Target, acyl carrier protein: MDEAAVMNVIAEQLNVSADTLTHDTVFADLGADSLDLFQIISALEETFDMEFDNDEAEKIKTIGDAIDYIKNVLEN

Starting nanobody (VHH): QVQLVETGGGLVQPGGSLRLSCTASGFTISSHNMYWVRQAPGKGLEWLSGIRGKSGRRSYARSVKGRFTISRDNAKNTLYLQMNSLQPDDTAVYFCVKVEFSGGGRIGTTYWGQGTQVTVSS

Modelled complex:
């Protein structure tokens, strides 16, 4: 699973440097609103050829949460 | 070449219903994720609902779940939003949105319609 791809999607959507992002980074702290998050989720779905469960996606607060979710979906 | 045209907005009484339409051209809606987003006067954009391309799975923001229903007619290349139990705070311009990816899963272009006004007032 390519974590750098996750970082790049988030960085591009939020107009921040990927180098500043960590697993502990909170999306709300980057100023992401609900549209930003939906666009990020859509890009991740396309990148990894997967579908997020909407109820589970609402629980995602940090970049690490998103990475963990993707790993669990792809590896199971 | 991509074009999205929203229609069906208007003035409605509290508790009323409206059905919005978004006619797409330049692409096939069944192959892409499509979304409804709104902007109330003087406020930011709010994601409302989405429908995933080939799977057809639908999603809703908590604020509209149970009241709004997203659907599509692939033969007419048209996306719909059925809005029930409308209240004054649903007053906004409603936009149909398509997200296009630039390959390798990267976000390319986000396409927006011009919007349709929904006003809920007695």
């Amino acid at each position: 699973m390519d974590e750098a791809a996750v970082m790049n999607v988030i960085a591009e959507q939020l107009n921040v440097s990927a180098d500043t992002l960590t697993h502990d980074t909170v999306f709300a702290d980057l100023g992401a609103d609900s549209l930003d998050l939906f666009q990020i989720i859509s890009a991740l779905e396309e990148t990894f050829d997967m579908e997020f469960d909407n109820d589970e996606a609402e629980k995602i607060k940090t970049i690490g949460d998103a990475i963990d979710y993707i790993k669990n979906v792809l590896e199971n | 070449q991509v074009q999205l045209v929203e229609t069906g907005g208007g003035l409605v009484q509290p508790g009323g219903s409206l059905r919005l339409s978004c006619t797409a051209s330049g692409f096939t809606i069944s192959s892409h994720n499509m979304y409804w987003v709104r902007q109330a006067p003087g406020k930011g954009l709010e994601w409302l609902s989405g429908i995933r391309g080939k799977s057809g799975r639908r999603s809703y923001a908590r604020s509209v779940k149970g009241r709004f229903t997203i659907s599509r007619d692939n033969a007419k290349n048209t996306l719909y939003l059925q809005m029930n139990s409308l209240q004054p705070d649903d007053t906004a311009v409603y936009f149909c949105v398509k997200v296009e990816f630039s390959g390798g899963g990267r976000i390319g272009t986000t396409y927006w319609g011009q919007g349709t006004q929904v006003t809920v007032s007695s």

The site is largely helical and acidic. On the target, hydrophobic Leu35 and Phe38 lead past Gln39 and Ser42 to Glu45, Glu46 and a loop bearing Glu51 and Phe52, while another helix contributes Asn8, Glu12 and Gln13. Residues are numbered sequentially along each chain, not by an antibody scheme. All structures and outcomes are computed, not measured. The starting nanobody cannot be placed reliably on the target, and each mutant is made from and compared with the best design so far.

The first mutant, I107H with G108S, is favored by the calculation. A defined complex emerges, in which CDR3 residues His107 and Ser108 hydrogen-bond to target Glu12 and Gln13, respectively. Polar side chains plausibly suit this patch better than isoleucine and glycine, and both mutations are carried forward.

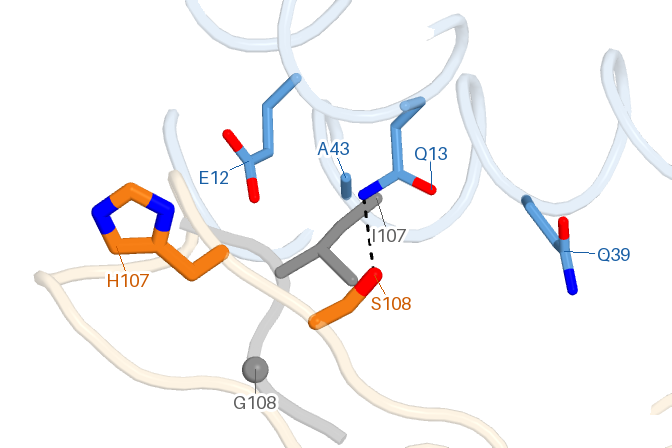
I107H and G108S near target Glu12 and Gln13, with old side chains in gray, new ones in orange and target residues in blue. Throughout, dashed lines are the polar contacts of just the one model drawn; only those that persist from model to model count as bonds in the text.

S59R, in CDR2, is also favored and is kept. Binder Ser59 only grazes target Asn54, whereas arginine packs against target Phe38 and Phe52, forms a salt bridge with Glu45, and hydrogen-bonds to Asn54 and the Phe52 backbone. Its reach and charge probably account for the gain in this background.

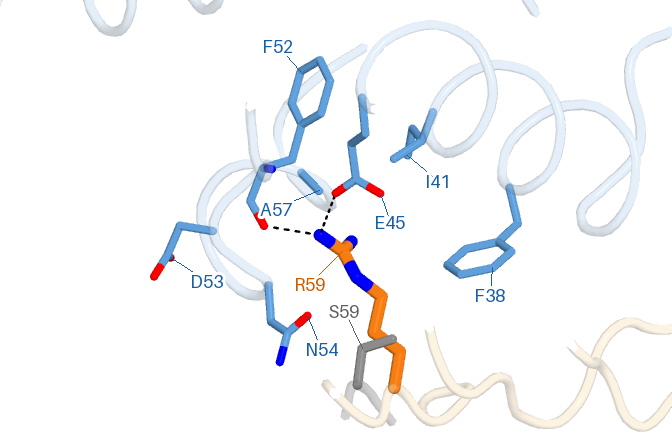
S59R with target Phe38, Glu45, Phe52 and Asn54.

Combining R59S, G104N and T110N is disfavored. Binder Asn110 gains a hydrogen bond to target Gln39, and position 104 stays peripheral. The lost Arg59 contacts are a likely cause, though the mutations are not separated.

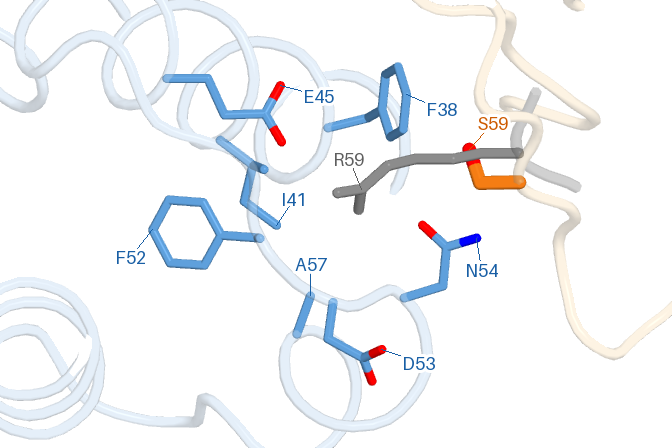
R59S with target Phe38, Glu45 and Asn54.

For R52S, R59M and F101G together, the calculation is unfavorable. The binder loses salt bridges to target Glu51 and Glu45, as well as the packing of its Phe101 against target Ser42, Ala43 and Glu46. It shifts position, and its new Ser52 and Met59 both rest on target Phe38, apparently without making up the loss.

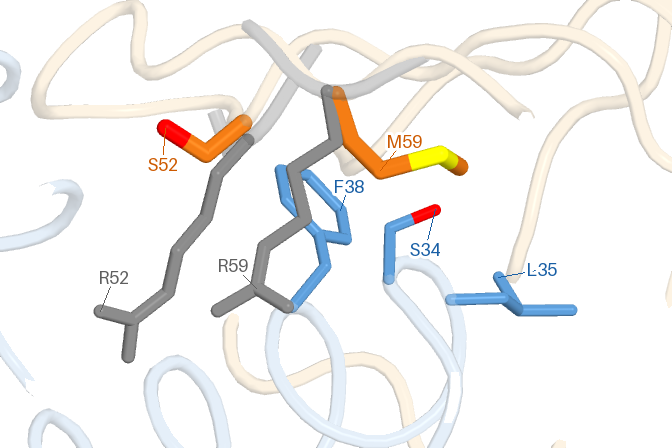
R59M and R52S near target Ser34, Leu35 and Phe38, with the old binder laid onto the new pose.

The mutant carrying R57S, F101M and G105D is strongly disfavored, and no reliable complex remains. It removes the salt bridge from binder Arg57 to target Glu51 and the aromatic ring at 101. It also adds a carboxylate at a position that lay near target Glu46, where repulsion is possible.

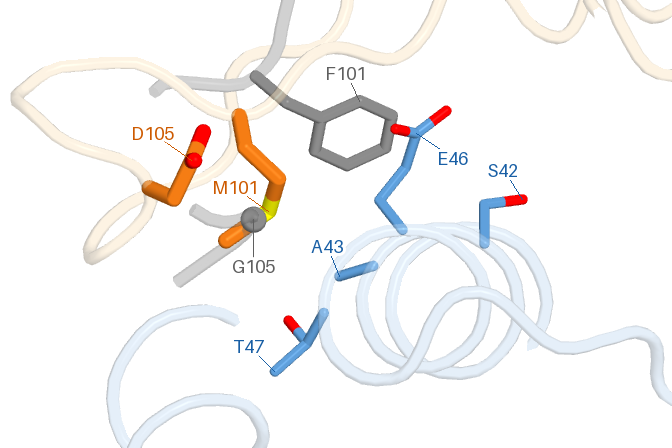
F101M and G105D with target Ser42, Ala43, Glu46 and Thr47.

Pairing Y35A with S55T is disfavored by the calculation. Tyr35 of CDR1 lies against target Leu35 and Gln39 and hydrogen-bonds to Ser42, whereas alanine meets target Phe38 in a shifted pose. In CDR2, Thr55 fails to keep the serine's hydrogen bond to target Glu51. Either loss could matter.

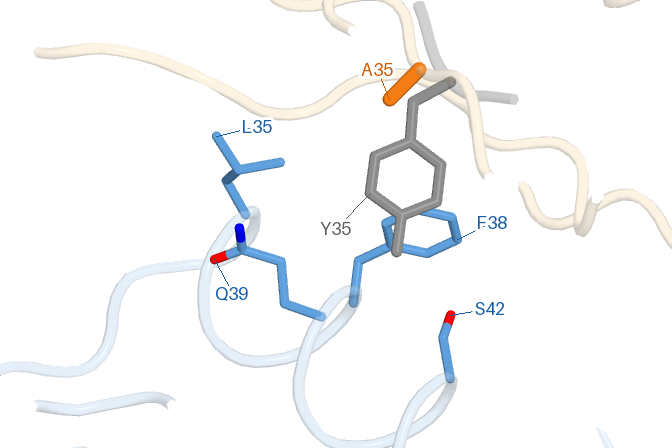
Y35A with target Leu35, Phe38, Gln39 and Ser42.

R52F, R57N and F101N are strongly disfavored as a set, leaving the binder without a dependable placement. Both replaced arginines formed salt bridges with target Glu51. Removing that charge pairing along with the binder's Phe101 packing probably leaves too little to hold the pose.

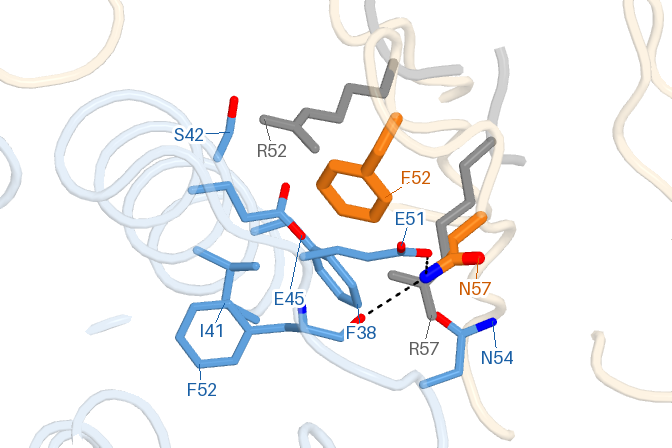
R52F and R57N with target Glu45, Glu51 and Phe52.

N33Y, in CDR1, is neither favored nor disfavored and is not kept. Where asparagine only brushes target Ser42, tyrosine packs against Ser42 and Glu46 and hydrogen-bonds to Glu45. Losses elsewhere, including the salt bridge from binder Lys54 to target Glu46, may offset these gains.

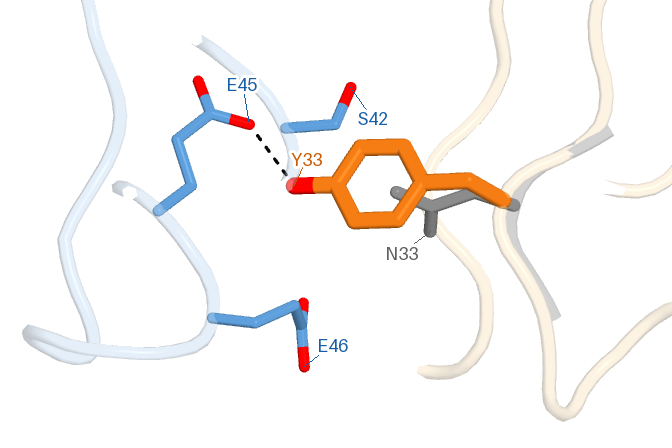
N33Y with target Ser42, Glu45 and Glu46.

Y35W with R59N is disfavored. Binder Trp35 covers target Leu35, Phe38 and Gln39 but lacks the tyrosine's hydrogen bond to Ser42. Binder Asn59, shorter than arginine and uncharged, reaches only target Asn54 and gives up the salt bridge to Glu45. The larger ring apparently does not compensate for the contacts lost.

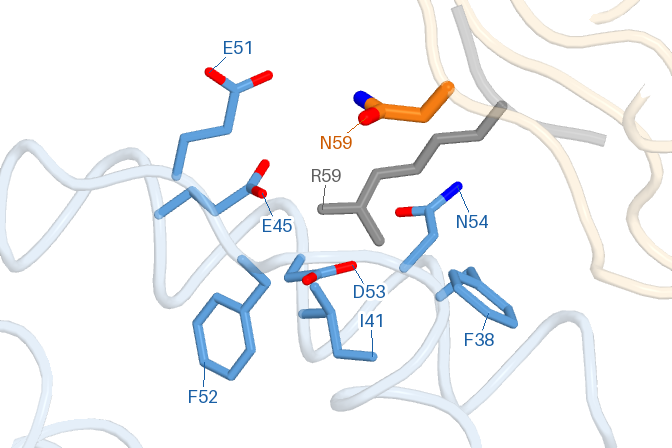
R59N with target Phe38, Glu45, Phe52 and Asn54.

When N33Y is joined by H107S, the calculation favors the mutant, which becomes the best design so far. Binder Tyr33 makes the same contacts as in the single mutant, while Ser107 only skims target Glu12, to which histidine was hydrogen-bonded. Since N33Y alone is neutral, H107S appears to help in its presence, although the contacts at 107 do not explain why.

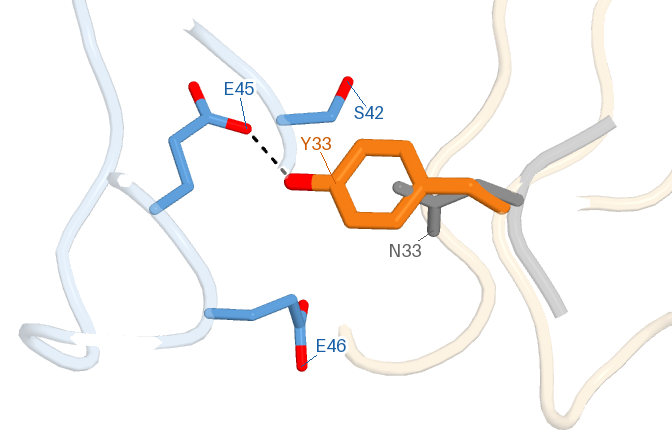
N33Y with target Ser42, Glu45 and Glu46.

The CDR2 mutant with R52K, R57H and R59S is favored, and all three mutations are carried forward. Binder Lys52 forms salt bridges with target Glu45 and Glu51, where arginine paired with Glu46 and Glu51, and it hydrogen-bonds to the target's Phe52 backbone. Binder His57 holds Glu51 by a hydrogen bond in place of a salt bridge, and Ser59 simply rests against target Asn54. The lysine thus takes over contacts to Glu45 and Phe52 that Arg59 supplied, which may explain why serine at 59 is acceptable here though it was the poorer choice earlier.

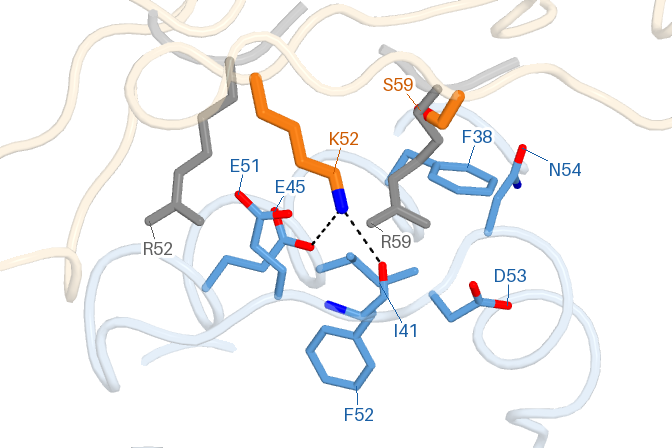
R52K and R59S with target Glu45, Glu51, Phe52 and Asn54.

Introducing Y33N with S107Y gives a disfavored mutant. Binder Tyr33 lies against target Ser42 and Glu45 and hydrogen-bonds to the latter, whereas asparagine keeps no consistent contact. Binder Ser107, which in the best design so far hydrogen-bonds to target Glu12, gives way to a ring that only leans on it. Both losses may contribute.

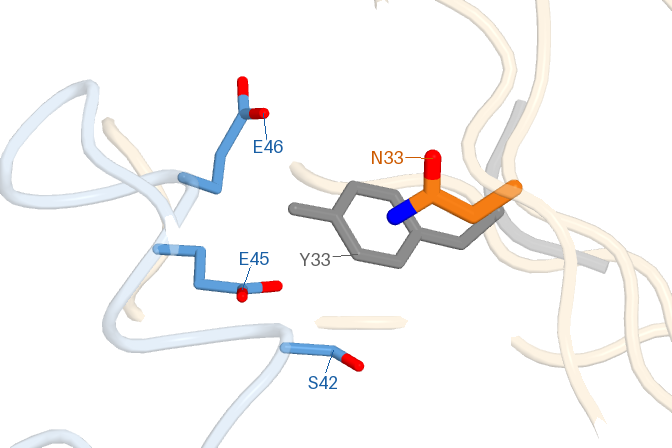
Y33N with target Ser42, Glu45 and Glu46.

Y33K with S55H is strongly disfavored. Binder Lys33 forms a salt bridge with target Glu45 and a hydrogen bond to the Ser42 backbone, but loses the tyrosine's packing. Binder His55 drops the serine's hydrogen bond to target Glu51 and finds no steady partner. An added charge pair seems a poor exchange for these contacts, though the cost cannot be assigned to either mutation.

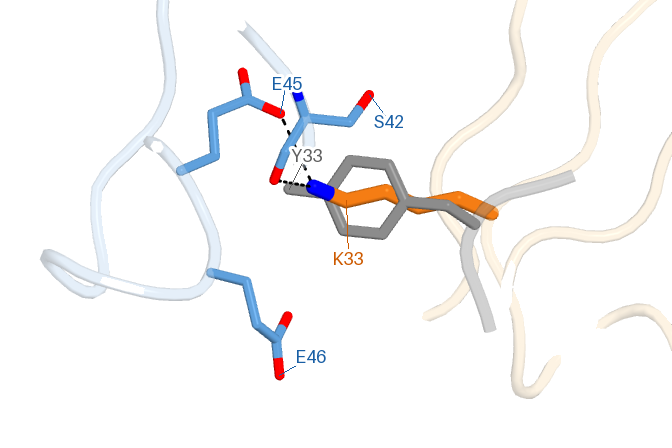
Y33K with target Ser42, Glu45 and Glu46.

With Y33N, G104I and T110S, the calculation is strongly unfavorable and yields no reliable complex. The binder again loses its Tyr33 contacts, while Gly104 and Thr110 had little contact to lose. Because the earlier mutant containing Y33N kept a defined pose, the other mutations probably add to the damage, perhaps through isoleucine restricting the glycine-rich CDR3 loop.

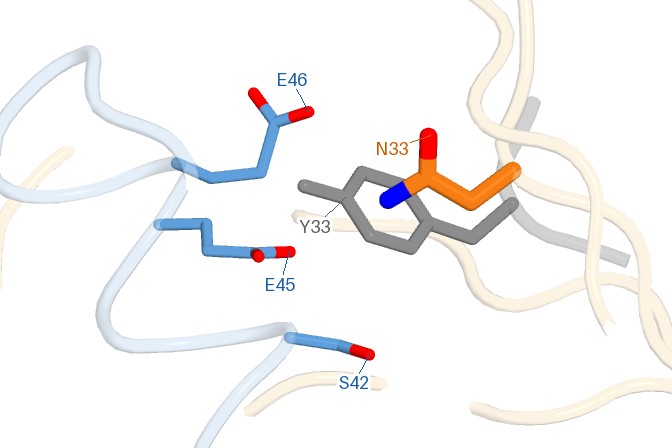
Y33N with target Ser42, Glu45 and Glu46.

The CDR3 combination G105H, R106Y and S108N is strongly disfavored. Binder Tyr106 spreads over target Ala5, Asn8 and Val9, where arginine met only Asn8, and His105 just grazes target Glu12. Binder Asn108 trades the serine's hydrogen bond to target Gln13 for one to the Gln39 backbone and packing against Ala43. Elsewhere, binder Tyr35, Lys52 and Phe101 each lose a packing contact, suggesting that the altered loop unsettles the center of the interface.

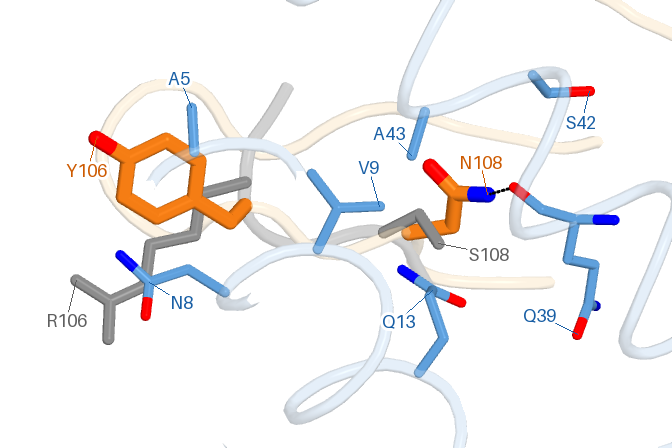
R106Y and S108N with target Asn8, Val9, Gln13, Gln39 and Ala43.

H57R on its own is disfavored. In place of the histidine's hydrogen bond to target Glu51, arginine forms salt bridges with Glu51 and Asp53 and hydrogen-bonds to the Phe52 backbone. Binder Lys52, however, loses its own bond to that backbone and its packing against target Glu45. The two basic side chains may compete for the same stretch of the target.

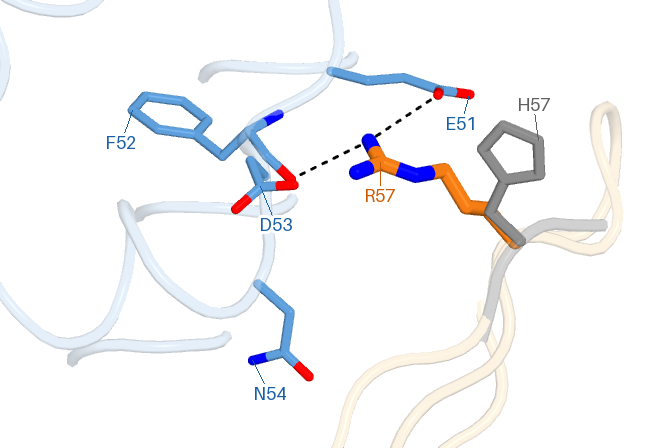
H57R with target Glu51, Phe52, Asp53 and Asn54.

The best design overall differs from the start by N33Y, R52K, R57H, I107S and G108S, with position 59 back at serine. It is strongly favored over the starting nanobody, and its interface is predicted with confidence.

Final nanobody: QVQLVETGGGLVQPGGSLRLSCTASGFTISSHYMYWVRQAPGKGLEWLSGIKGKSGHRSYARSVKGRFTISRDNAKNTLYLQMNSLQPDDTAVYFCVKVEFSGGGRSSTTYWGQGTQVTVSS

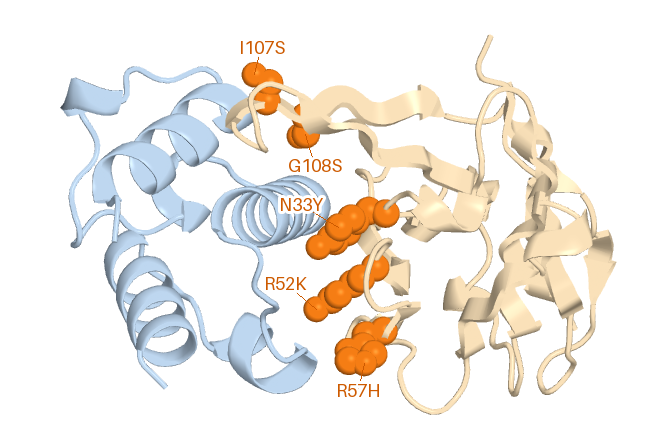
The whole final complex, with the target in pale blue, the binder in pale orange and side chains that differ from the start as orange spheres.

The predictions favor a binder that sets aromatic side chains along the target surface from Leu35 to Glu46. Binder Tyr33 and Tyr35 combine packing with hydrogen bonds to target Glu45 and Ser42, respectively, and binder Phe101 covers target Ser42, Ala43 and Glu46. Framework residues Leu45, Trp47 and Trp112 gather around the target's Leu35.

At the acidic loop, the predictions favor well-placed positive charge with smaller polar neighbors. Binder Lys52 bridges target Glu45 and Glu51, while binder Ser55 and His57 hydrogen-bond to Glu51. Binder Lys54 and Lys65 pair with target Asp49 and Asp55, though neither lysine is varied. In CDR3, the favored design has serines at 107 and 108 for target Glu12 and Gln13.

The predictions argue against arginine at 57 alongside Lys52. On the less direct evidence of combined mutations, they also argue against replacing the aromatic residues at 33, 35 and 101, removing the charge at 52, enlarging Ser55, or substituting the glycines at 104 and 105.